Researcher: The target is a DUF1400 domain-containing protein from unclassified Spirulinaceae.

Target sequence: MGRPTRLPLLLLMLTGMSPAIATPAQANTAAASEPAFKHLLRALRFSQGEFSLILADCPDAEQRCHLTHQLRERLSHRLQDVTLPISASTLLSSLQSALNHPGDPDAVMVSGLEQVEDVVAVLCAANLTRNDLRRCCPLPLVLWVTPEILRLLKRLAPDLSSWAAPVIRFA

Starting binder: SRRRRLLRRAYRAFKRYRRRYGSEDIDDFQALTNFMNPYNPEQDEDYEEEDDEDEYQKFRALLLQYLLQ

Here is the predicted structure of the unmutated complex.
């Protein structure tokens, strides 16, 4: 007998997303970043427990700090921040170093790509080592990007970029 | 975990759907949108397959795009 189990519906139920229209939390006249914040929240919740590449465009460091604080208030997830040093040669080594600490994070958020001296080398290496990145970080990975970094990422790391949904843009 | 196994099952079902019902003229996101439509003629089939990790990650990205639209 055919079973009515539909994988797409099960996926939606597993994420907590309902086809029902959730009551609008509130008519928020906030900046354009409010929908983006909800998207980032959903992306983190959906991606829980497995590597998932999430790109977030928020060039203003103060705003990123604010968003990270809000994420920590809204999620029970442990979020680990990783700031790339100016001298970073690979993304992989920075992730390996950060994840060697006993903390058991639920997600990792990387910032500082725009500050790296040789970001071209970092992005090229990230593309080549993408499977090592995935294995090293079996968690959602948020990369904080700028429009310039996003352009470079798409050009220099096309295979890695294909693992990410469209960028979540803040302001 | 149960979530991970469900995601892997969905990936394999989408890959089979893409091969069986997908037109070569539509892109992967449109095909995923059709696959996620509750009103579609879909089939579950027996499968033994080794996942292609690049393709699985692309599926995860497509699914996330769908959930965020």
């Amino acid at each position: 007998m055919g079973r009515p189990t539909r994988l797409p519906l099960l996926l939606l139920m597993l994420t907590g997303m309902s086809p029902a229209i959730a009551t609008p939390a509130q008519a928020n006249t906030a900046a354009a970043s409010e929908p983006a914040f909800k998207h980032l929240l959903r992306a983190l919740r959906f991606s829980q427990g497995e590597f998932s590449l999430i790109l977030a465009d928020c060039p203003d460091a103060e705003q990123r700090c604010h968003l990270t604080h809000q994420l920590r208030e809204r999620l029970s997830h442990r979020l680990q921040d990783v700031t790339l040093p100016i001298s970073a040669s690979t993304l992989l080594s920075s992730l390996q170093s950060a994840l060697n600490h006993p903390g058991d994070p639920d997600a990792v958020m990387v910032s500082g790509l725009e500050q790296v001296e040789d970001v071209v080398a970092v992005l090229c290496a990230a593309n080549l080592t993408r499977n090592d990145l995935r294995r090293c970080c079996p968690l959602p990975l948020v990369l904080w990007v700028t429009p310039e970094i996003l352009r470079l990422l798409k050009r220099l790391a096309p295979d890695l970029s294909s693992w990410a949904a469209p960028v979540i843009r803040f302001a | 975990s149960r979530r991970r196994r469900l995601l892997r099952r969905a990936y394999r079902a989408f890959k089979r759907y893409r091969r069986r019902y997908g037109s070569e003229d539509i892109d992967d996101f449109q095909a995923l949108t059709n696959f996620m439509n509750p009103y579609n003629p879909e089939q579950d089939e027996d499968y033994e397959e080794e996942d292609d990790e690049d393709e699985y990650q692309k599926f995860r990205a497509l699914l996330l795009q769908y959930l965020l639209q």

Modeller: The structures and binding effects here are model predictions, not experimental findings.

Researcher: What does R4N/L68Y do? Binder Arg4 only grazes target Glu50, while Leu68 rests against target His39 and Arg42 and hydrogen-bonds to His39 through its backbone.

Modeller: It comes out behind in the prediction, so the starting design remains the baseline. Asn4 packs against Glu50, and Tyr68 adds target Ala43 but loses the hydrogen bond. The ring may be too bulky for this end of the binder's third helix, though either mutation could be responsible.

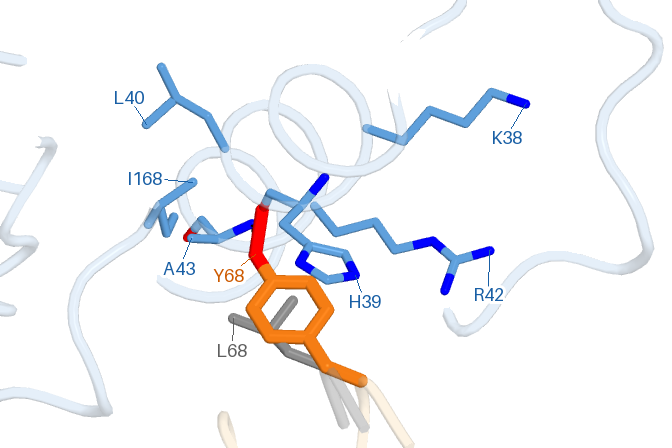
L68Y near target His39, Arg42 and Ala43, with the old side chain gray, the new one orange and target residues blue. Only one of the repeated predictions is pictured each time, with dashes for its possible hydrogen bonds; the text counts only contacts that most of the models share.

Researcher: And Y56N/L63H? In that helix, Tyr56 packs against and hydrogen-bonds to target Glu50, and Leu63 touches target Leu11 and Phe46.

Modeller: This design comes out far behind, with no reliable predicted placement on the target. Asparagine may be too short to replace tyrosine, and polar histidine probably suits those hydrophobic neighbours poorly.

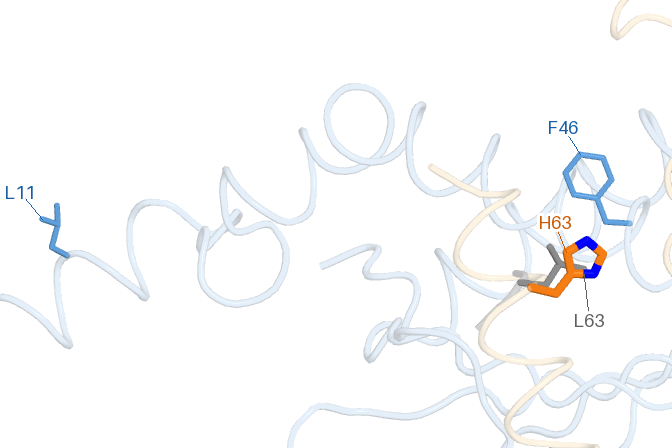
L63H beside target Leu11 and Phe46.

Researcher: What about F35Y/A61I/Q65R? Phe35, in the second helix, brushes target Pro8. Ala61 sits against target Trp163 and Ala164, and Gln65 against Pro166.

Modeller: The prediction puts it far behind, and how it would dock is uncertain. Branched isoleucine might not fit where alanine did, but the three mutations can't be separated.

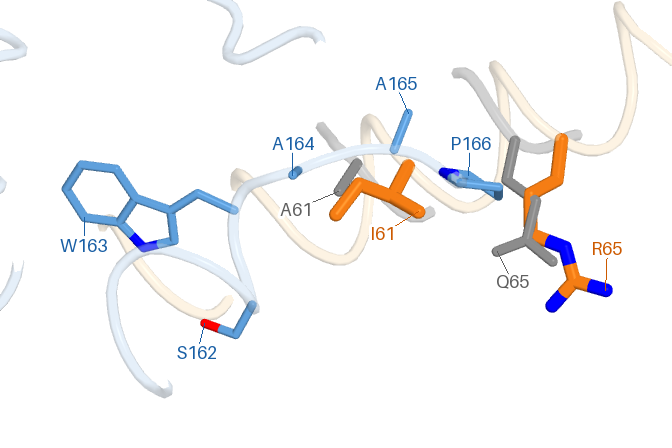
A61I and Q65R by target Trp163, Ala164 and Pro166.

Researcher: How does R9K/A61L fare? It changes the same alanine along with Arg9, which touches target Leu7 from the first helix.

Modeller: It also comes out far behind, without a dependable binding arrangement. Lysine preserves the charge, so crowding at position 61 seems the likelier cause.

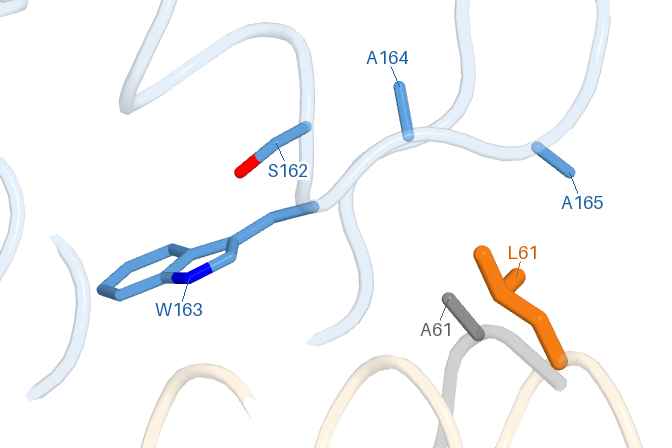
A61L near target Trp163 and Ala164.

Researcher: And F35Y/A61Y, at the phenylalanine near target Pro8 and the alanine against target Trp163?

Modeller: Far behind again in the prediction, with no convincing complex. Isoleucine, leucine and tyrosine now share that result, suggesting that position 61 has little spare room, although none appears as a lone mutation.

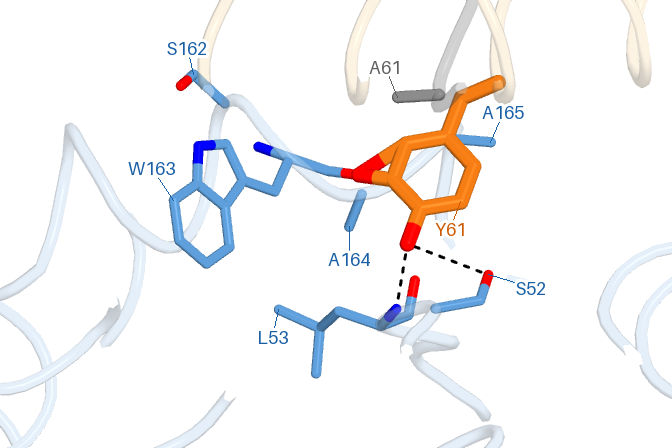
A61Y among target Ser162, Trp163 and Ala164.

Researcher: What happens with L7I/L63D? Binder Leu7 and Leu63 both touch target Leu11, and Leu63 also meets target Phe46.

Modeller: The design comes out far behind, and the prediction can't place it with confidence. Burying aspartate's charge against hydrophobic side chains is probably costly. That agrees with the histidine result, though Ile7 may contribute.

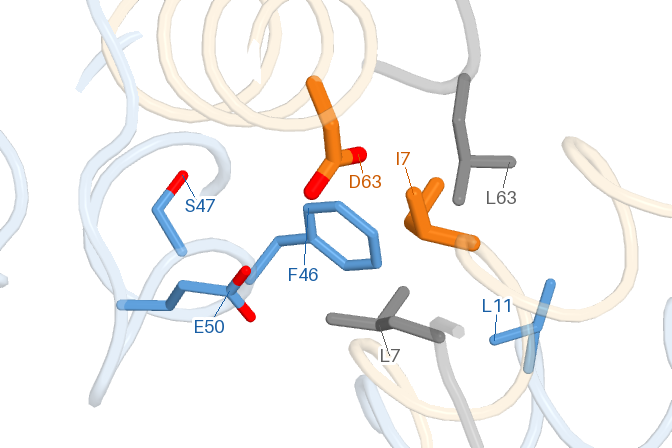
L7I and L63D near target Leu11 and Phe46.

Researcher: How about L7R/Y39D/L68A? Binder Leu7 lies on target Leu11, and Leu68 on target His39 and Arg42. Binder Tyr39 is a loop residue with no lasting contact.

Modeller: It comes out behind, and the predicted binder shifts. Arg7 and Asp39 make no stable contact, and Ala68 keeps only its packing on His39. Binder Phe14 and Tyr17 reach target Phe46, but Leu6 leaves target Leu10 and Leu11. Removing two interface leucines plausibly costs more than the shift recovers.

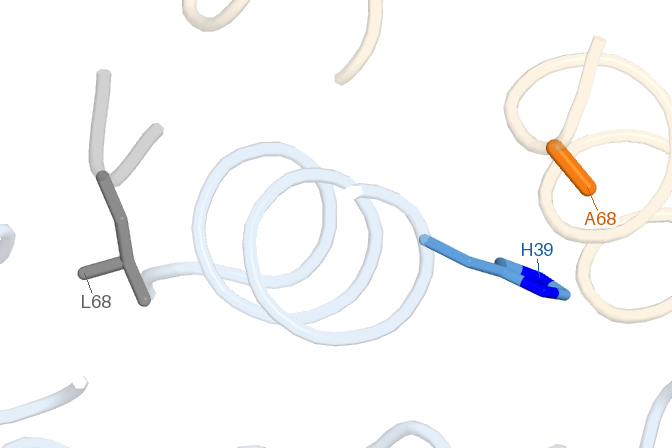
L68A next to target His39.

Researcher: What of Q43M/L67I? Binder Gln43 is in a loop, free of the target, and Leu67 touches target Met17 and Phe46.

Modeller: This one comes out ahead in the prediction and becomes the baseline. Ile67 keeps Phe46 and trades Met17 for target Thr15 and Arg42. Its branched shape may fit this surface better. Met43 makes no steady contact, but its share is unknown.

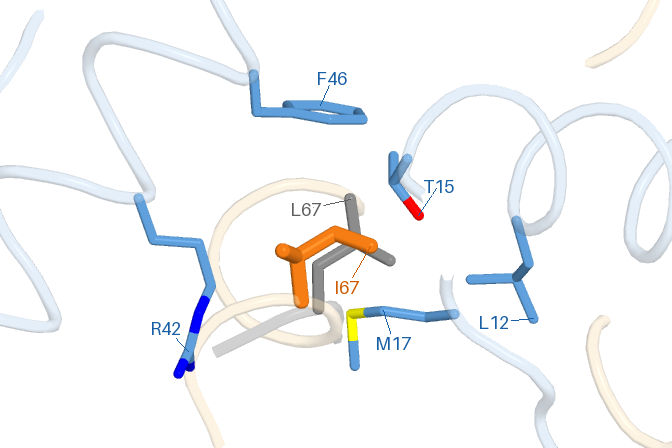
L67I among target Thr15, Met17, Arg42 and Phe46.

Researcher: From there, what does R3Q/Q65R do? Binder Arg3 hydrogen-bonds to the backbone of target Phe46, and Gln65 leans on target Pro166.

Modeller: It comes out behind the new baseline. Both contacts survive, and binder Arg8 even gains a salt bridge to target Glu50, so the contacts don't explain the result. Arg65 is compatible with docking here, which adds to the suspicion of Ile61 earlier.

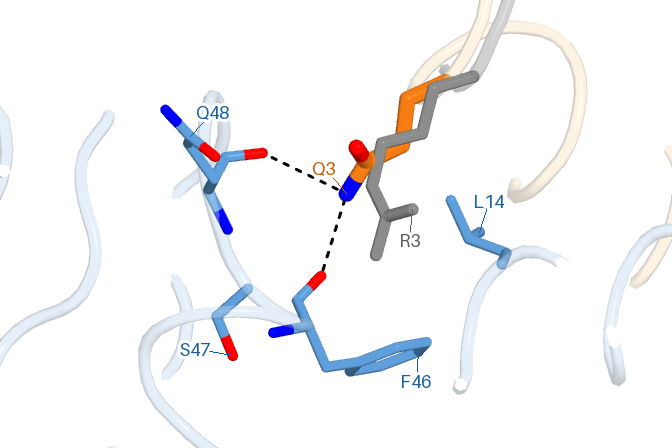
R3Q near target Leu14, Phe46 and Gln48.

Researcher: And L6I/E45R? Leu6 lies across target Leu10, Leu11 and Leu14, while binder Glu45, in a loop, has no regular partner.

Modeller: In the prediction, the pair comes out behind. Ile6 loses Leu11, as does binder Leu63, and Arg45 finds no partner. Branching close to the backbone may fit this row of leucines less well, though the charge reversal could also matter.

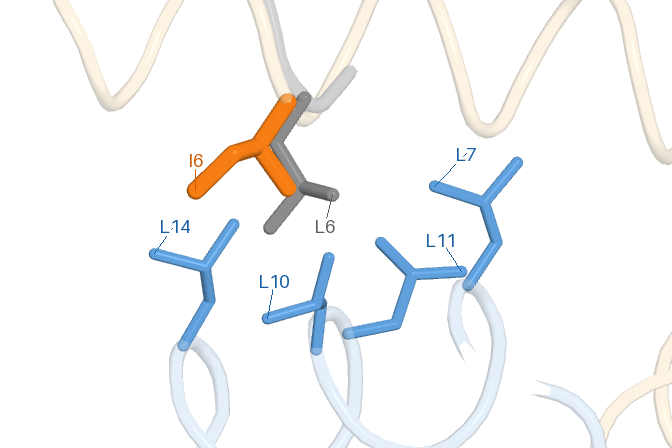
L6I against target Leu10, Leu11 and Leu14.

Researcher: Consider D28E/Q57F/K58R. Binder Asp28 has no stable target contact, Gln57 packs against target Arg134 and Trp163, and Lys58 against target Ser162.

Modeller: The design comes out ahead, and all three mutations join the baseline. Phe57 keeps both partners and adds target Phe51, while Arg58 adds a hydrogen bond to the Ser162 backbone. Glu28 stays uninvolved, and binder Asp54 stops packing on Trp163. A ring likely suits these aromatic and arginine neighbours, but the credit can't be divided.

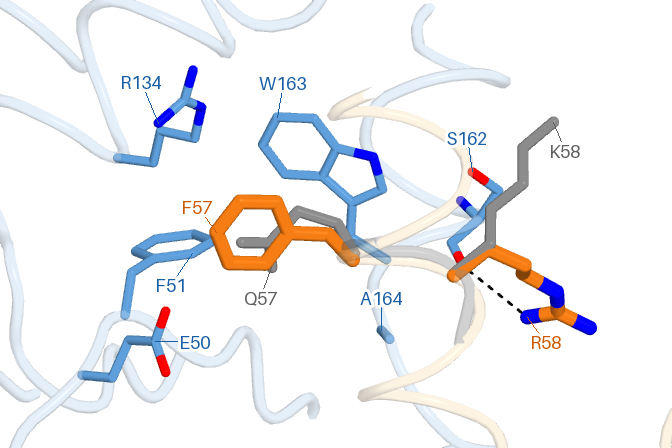
Q57F and K58R with target Phe51, Arg134, Ser162 and Trp163.

Researcher: What about R3M/F57L? Arg3 bonds to the target's Phe46 backbone, and Phe57 touches target Phe51, Arg134 and Trp163.

Modeller: The prediction has it coming out behind. Met3 packs on target Leu14 and Thr15, but its side chain can't donate that hydrogen bond. Leu57 loses Arg134, and so does the salt bridge from binder Glu53. A flat ring may support that arginine better than leucine can.

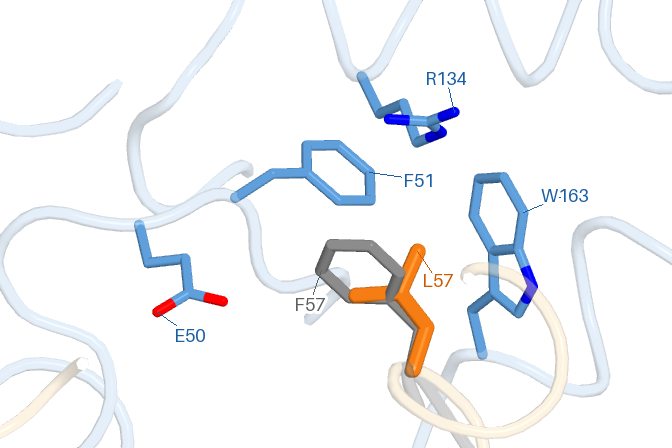
F57L near target Phe51, Arg134 and Trp163.

Researcher: How does A10M/P38S compare? Binder Ala10 touches target Leu11, and Pro38, in the second helix, makes no persistent contact.

Modeller: It comes out ahead in the prediction and is carried forward. The binder repositions, with Met10 on target Leu10 and Arg3 gaining a hydrogen bond to the target's Leu14 backbone, while binder Leu6, Arg9 and Met36 lose contacts. Methionine's flexible hydrophobic chain may suit these leucines, or replacing proline may relax the helix.

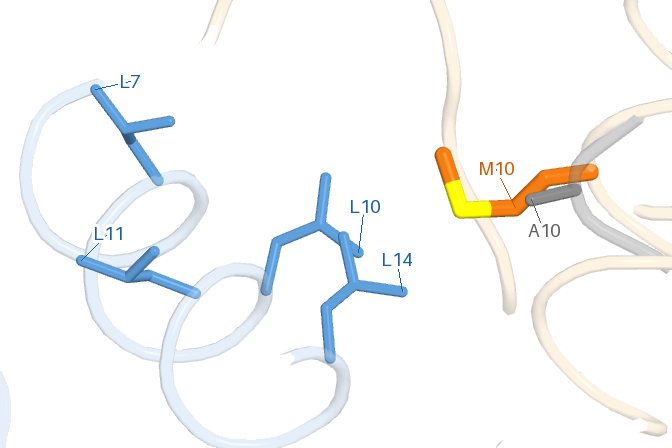
A10M by target Leu10, Leu11 and Leu14.

Researcher: And D54E/Q65L/L68I? Asp54 forms a salt bridge with target Arg130 and a hydrogen bond with Trp163. Gln65 touches target Pro166, and Leu68 covers target His39, Arg42 and Ala43.

Modeller: It comes out about level, so the baseline is unchanged. Glu54 keeps the salt bridge but now packs on Trp163 without the hydrogen bond. Leu65 and Ile68 keep their partners, and Ile68 adds a backbone hydrogen bond to Arg42, while binder Arg58 loses its bond to target Ser162. Gains and losses may cancel.

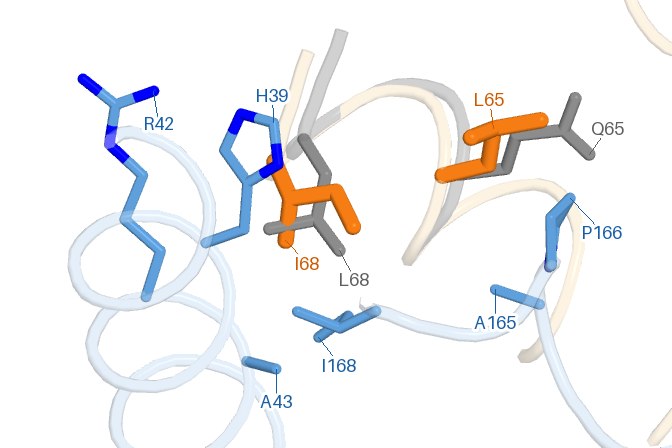
L68I and Q65L near target His39, Arg42, Ala43 and Pro166.

Researcher: What does N40P/F57D give? Binder Asn40 is a loop residue without steady contacts, and Phe57 sits among target Phe51, Arg134 and Trp163.

Modeller: A design that comes out far behind in the prediction. Asp57 forms a salt bridge with Arg134 and still touches Trp163, but loses Phe51, and binder Glu53 loses Arg134. The new charge pair apparently can't replace aromatic packing, though Pro40 might also strain the loop.

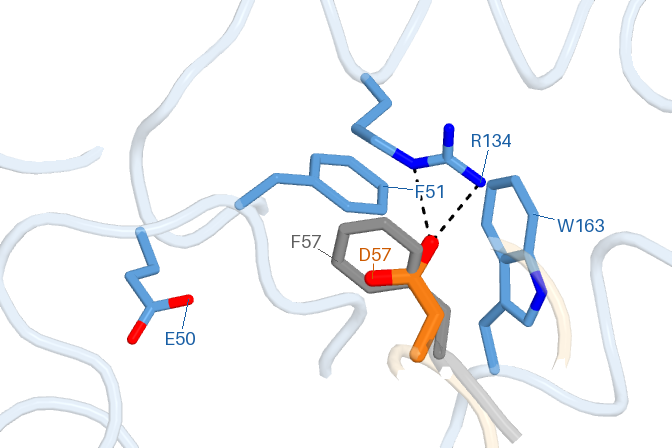
F57D beside target Phe51, Arg134 and Trp163.

Researcher: What about E53R/R58K? Glu53 pairs with target Arg134, and Arg58 hydrogen-bonds to the backbone of target Ser162.

Modeller: It comes out far behind, in a shifted predicted position. Arg53 brings positive charge close to target Arg134 and Arg135, and Lys58 touches Ser162 without the hydrogen bond. Exchanging attraction for repulsion is probably the main cost.

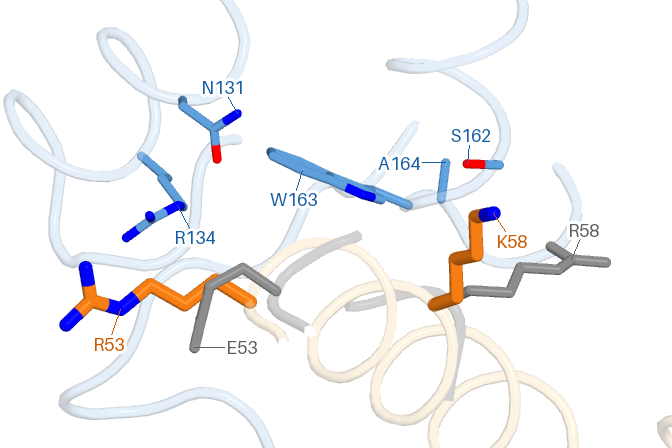
E53R and R58K near target Arg134 and Ser162.

Researcher: And R3S/M36H? Binder Arg3 now hydrogen-bonds to the backbones of target Leu14, Phe46 and Gln48, while Met36 rests on target Leu10.

Modeller: These come out behind in the prediction. Ser3 just skims Leu14, His36 moves to target Pro8, and binder Met10 loses Leu10. Together with the glutamine and methionine designs, this suggests that both arginine's reach and its charged tip matter, though each design carries another mutation.

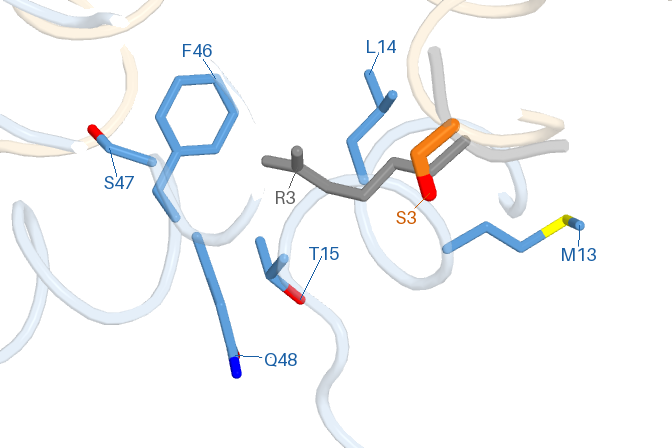
R3S near target Leu14, Phe46 and Gln48.

Researcher: How does Y39V/I67V do? Binder Tyr39 has no lasting contact. Ile67 packs on target Arg42 and Phe46, with a backbone hydrogen bond to Arg42.

Modeller: It comes out roughly even in the prediction and isn't kept. Val39 stays free of the target. Val67 retains Phe46 and the hydrogen bond but no longer packs on Arg42. New contacts from binder Phe35 and Met36 to target Leu7 and Leu11 may compensate.

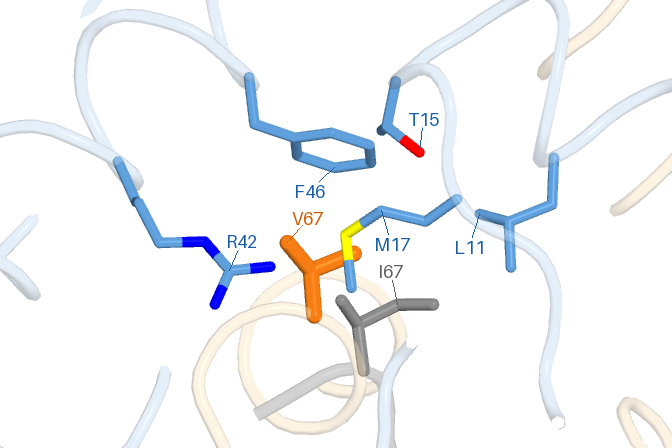
I67V by target Arg42 and Phe46.

Researcher: Which design is best overall?

Modeller: The one carrying A10M/D28E/P38S/Q43M/Q57F/K58R/L67I. It comes out far ahead of the start, with a confidently predicted interface.

Final binder: SRRRRLLRRMYRAFKRYRRRYGSEDIDEFQALTNFMNSYNPEMDEDYEEEDDEDEYFRFRALLLQYILQ

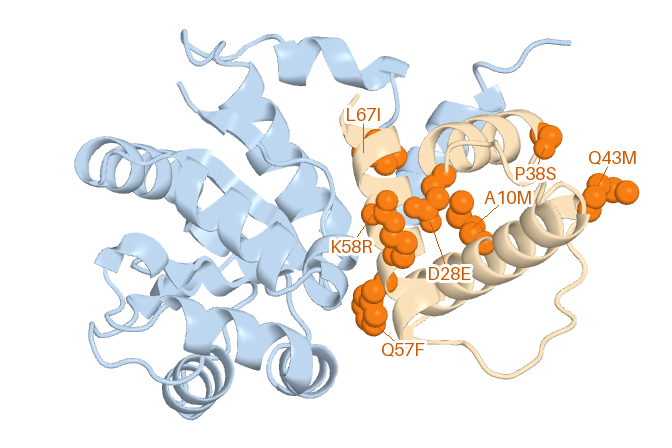
The whole final complex, with the target pale blue, the binder pale orange and side chains that differ from the start as orange spheres.

Researcher: What does this target want from a binder?

Modeller: Every design combines mutations, so single-position preferences are inferences. The predictions favor a third helix with acidic residues at 53 and 54 facing target Arg134 and Arg130, phenylalanine at 57 against target Phe51 and Trp163, and arginine at 58 reaching the target's Ser162 backbone. Binder Tyr56 and Arg60, with Arg4 and Arg8 from the first helix, engage target Glu50.

Further along, they favor a small alanine at 61 and aliphatic side chains at 63, 64, 67 and 68, covering the target's surface from His39 to Phe46. In the first helix, they favor arginine at 3 for bonds to the target backbone, with leucines at 6 and 7 and methionine at 10 against the target's leucine-rich stretch.

They disfavor bulk at 61, polar or charged residues at 63, positive charge at 53, losing the ring at 57, and either alanine or tyrosine at 68.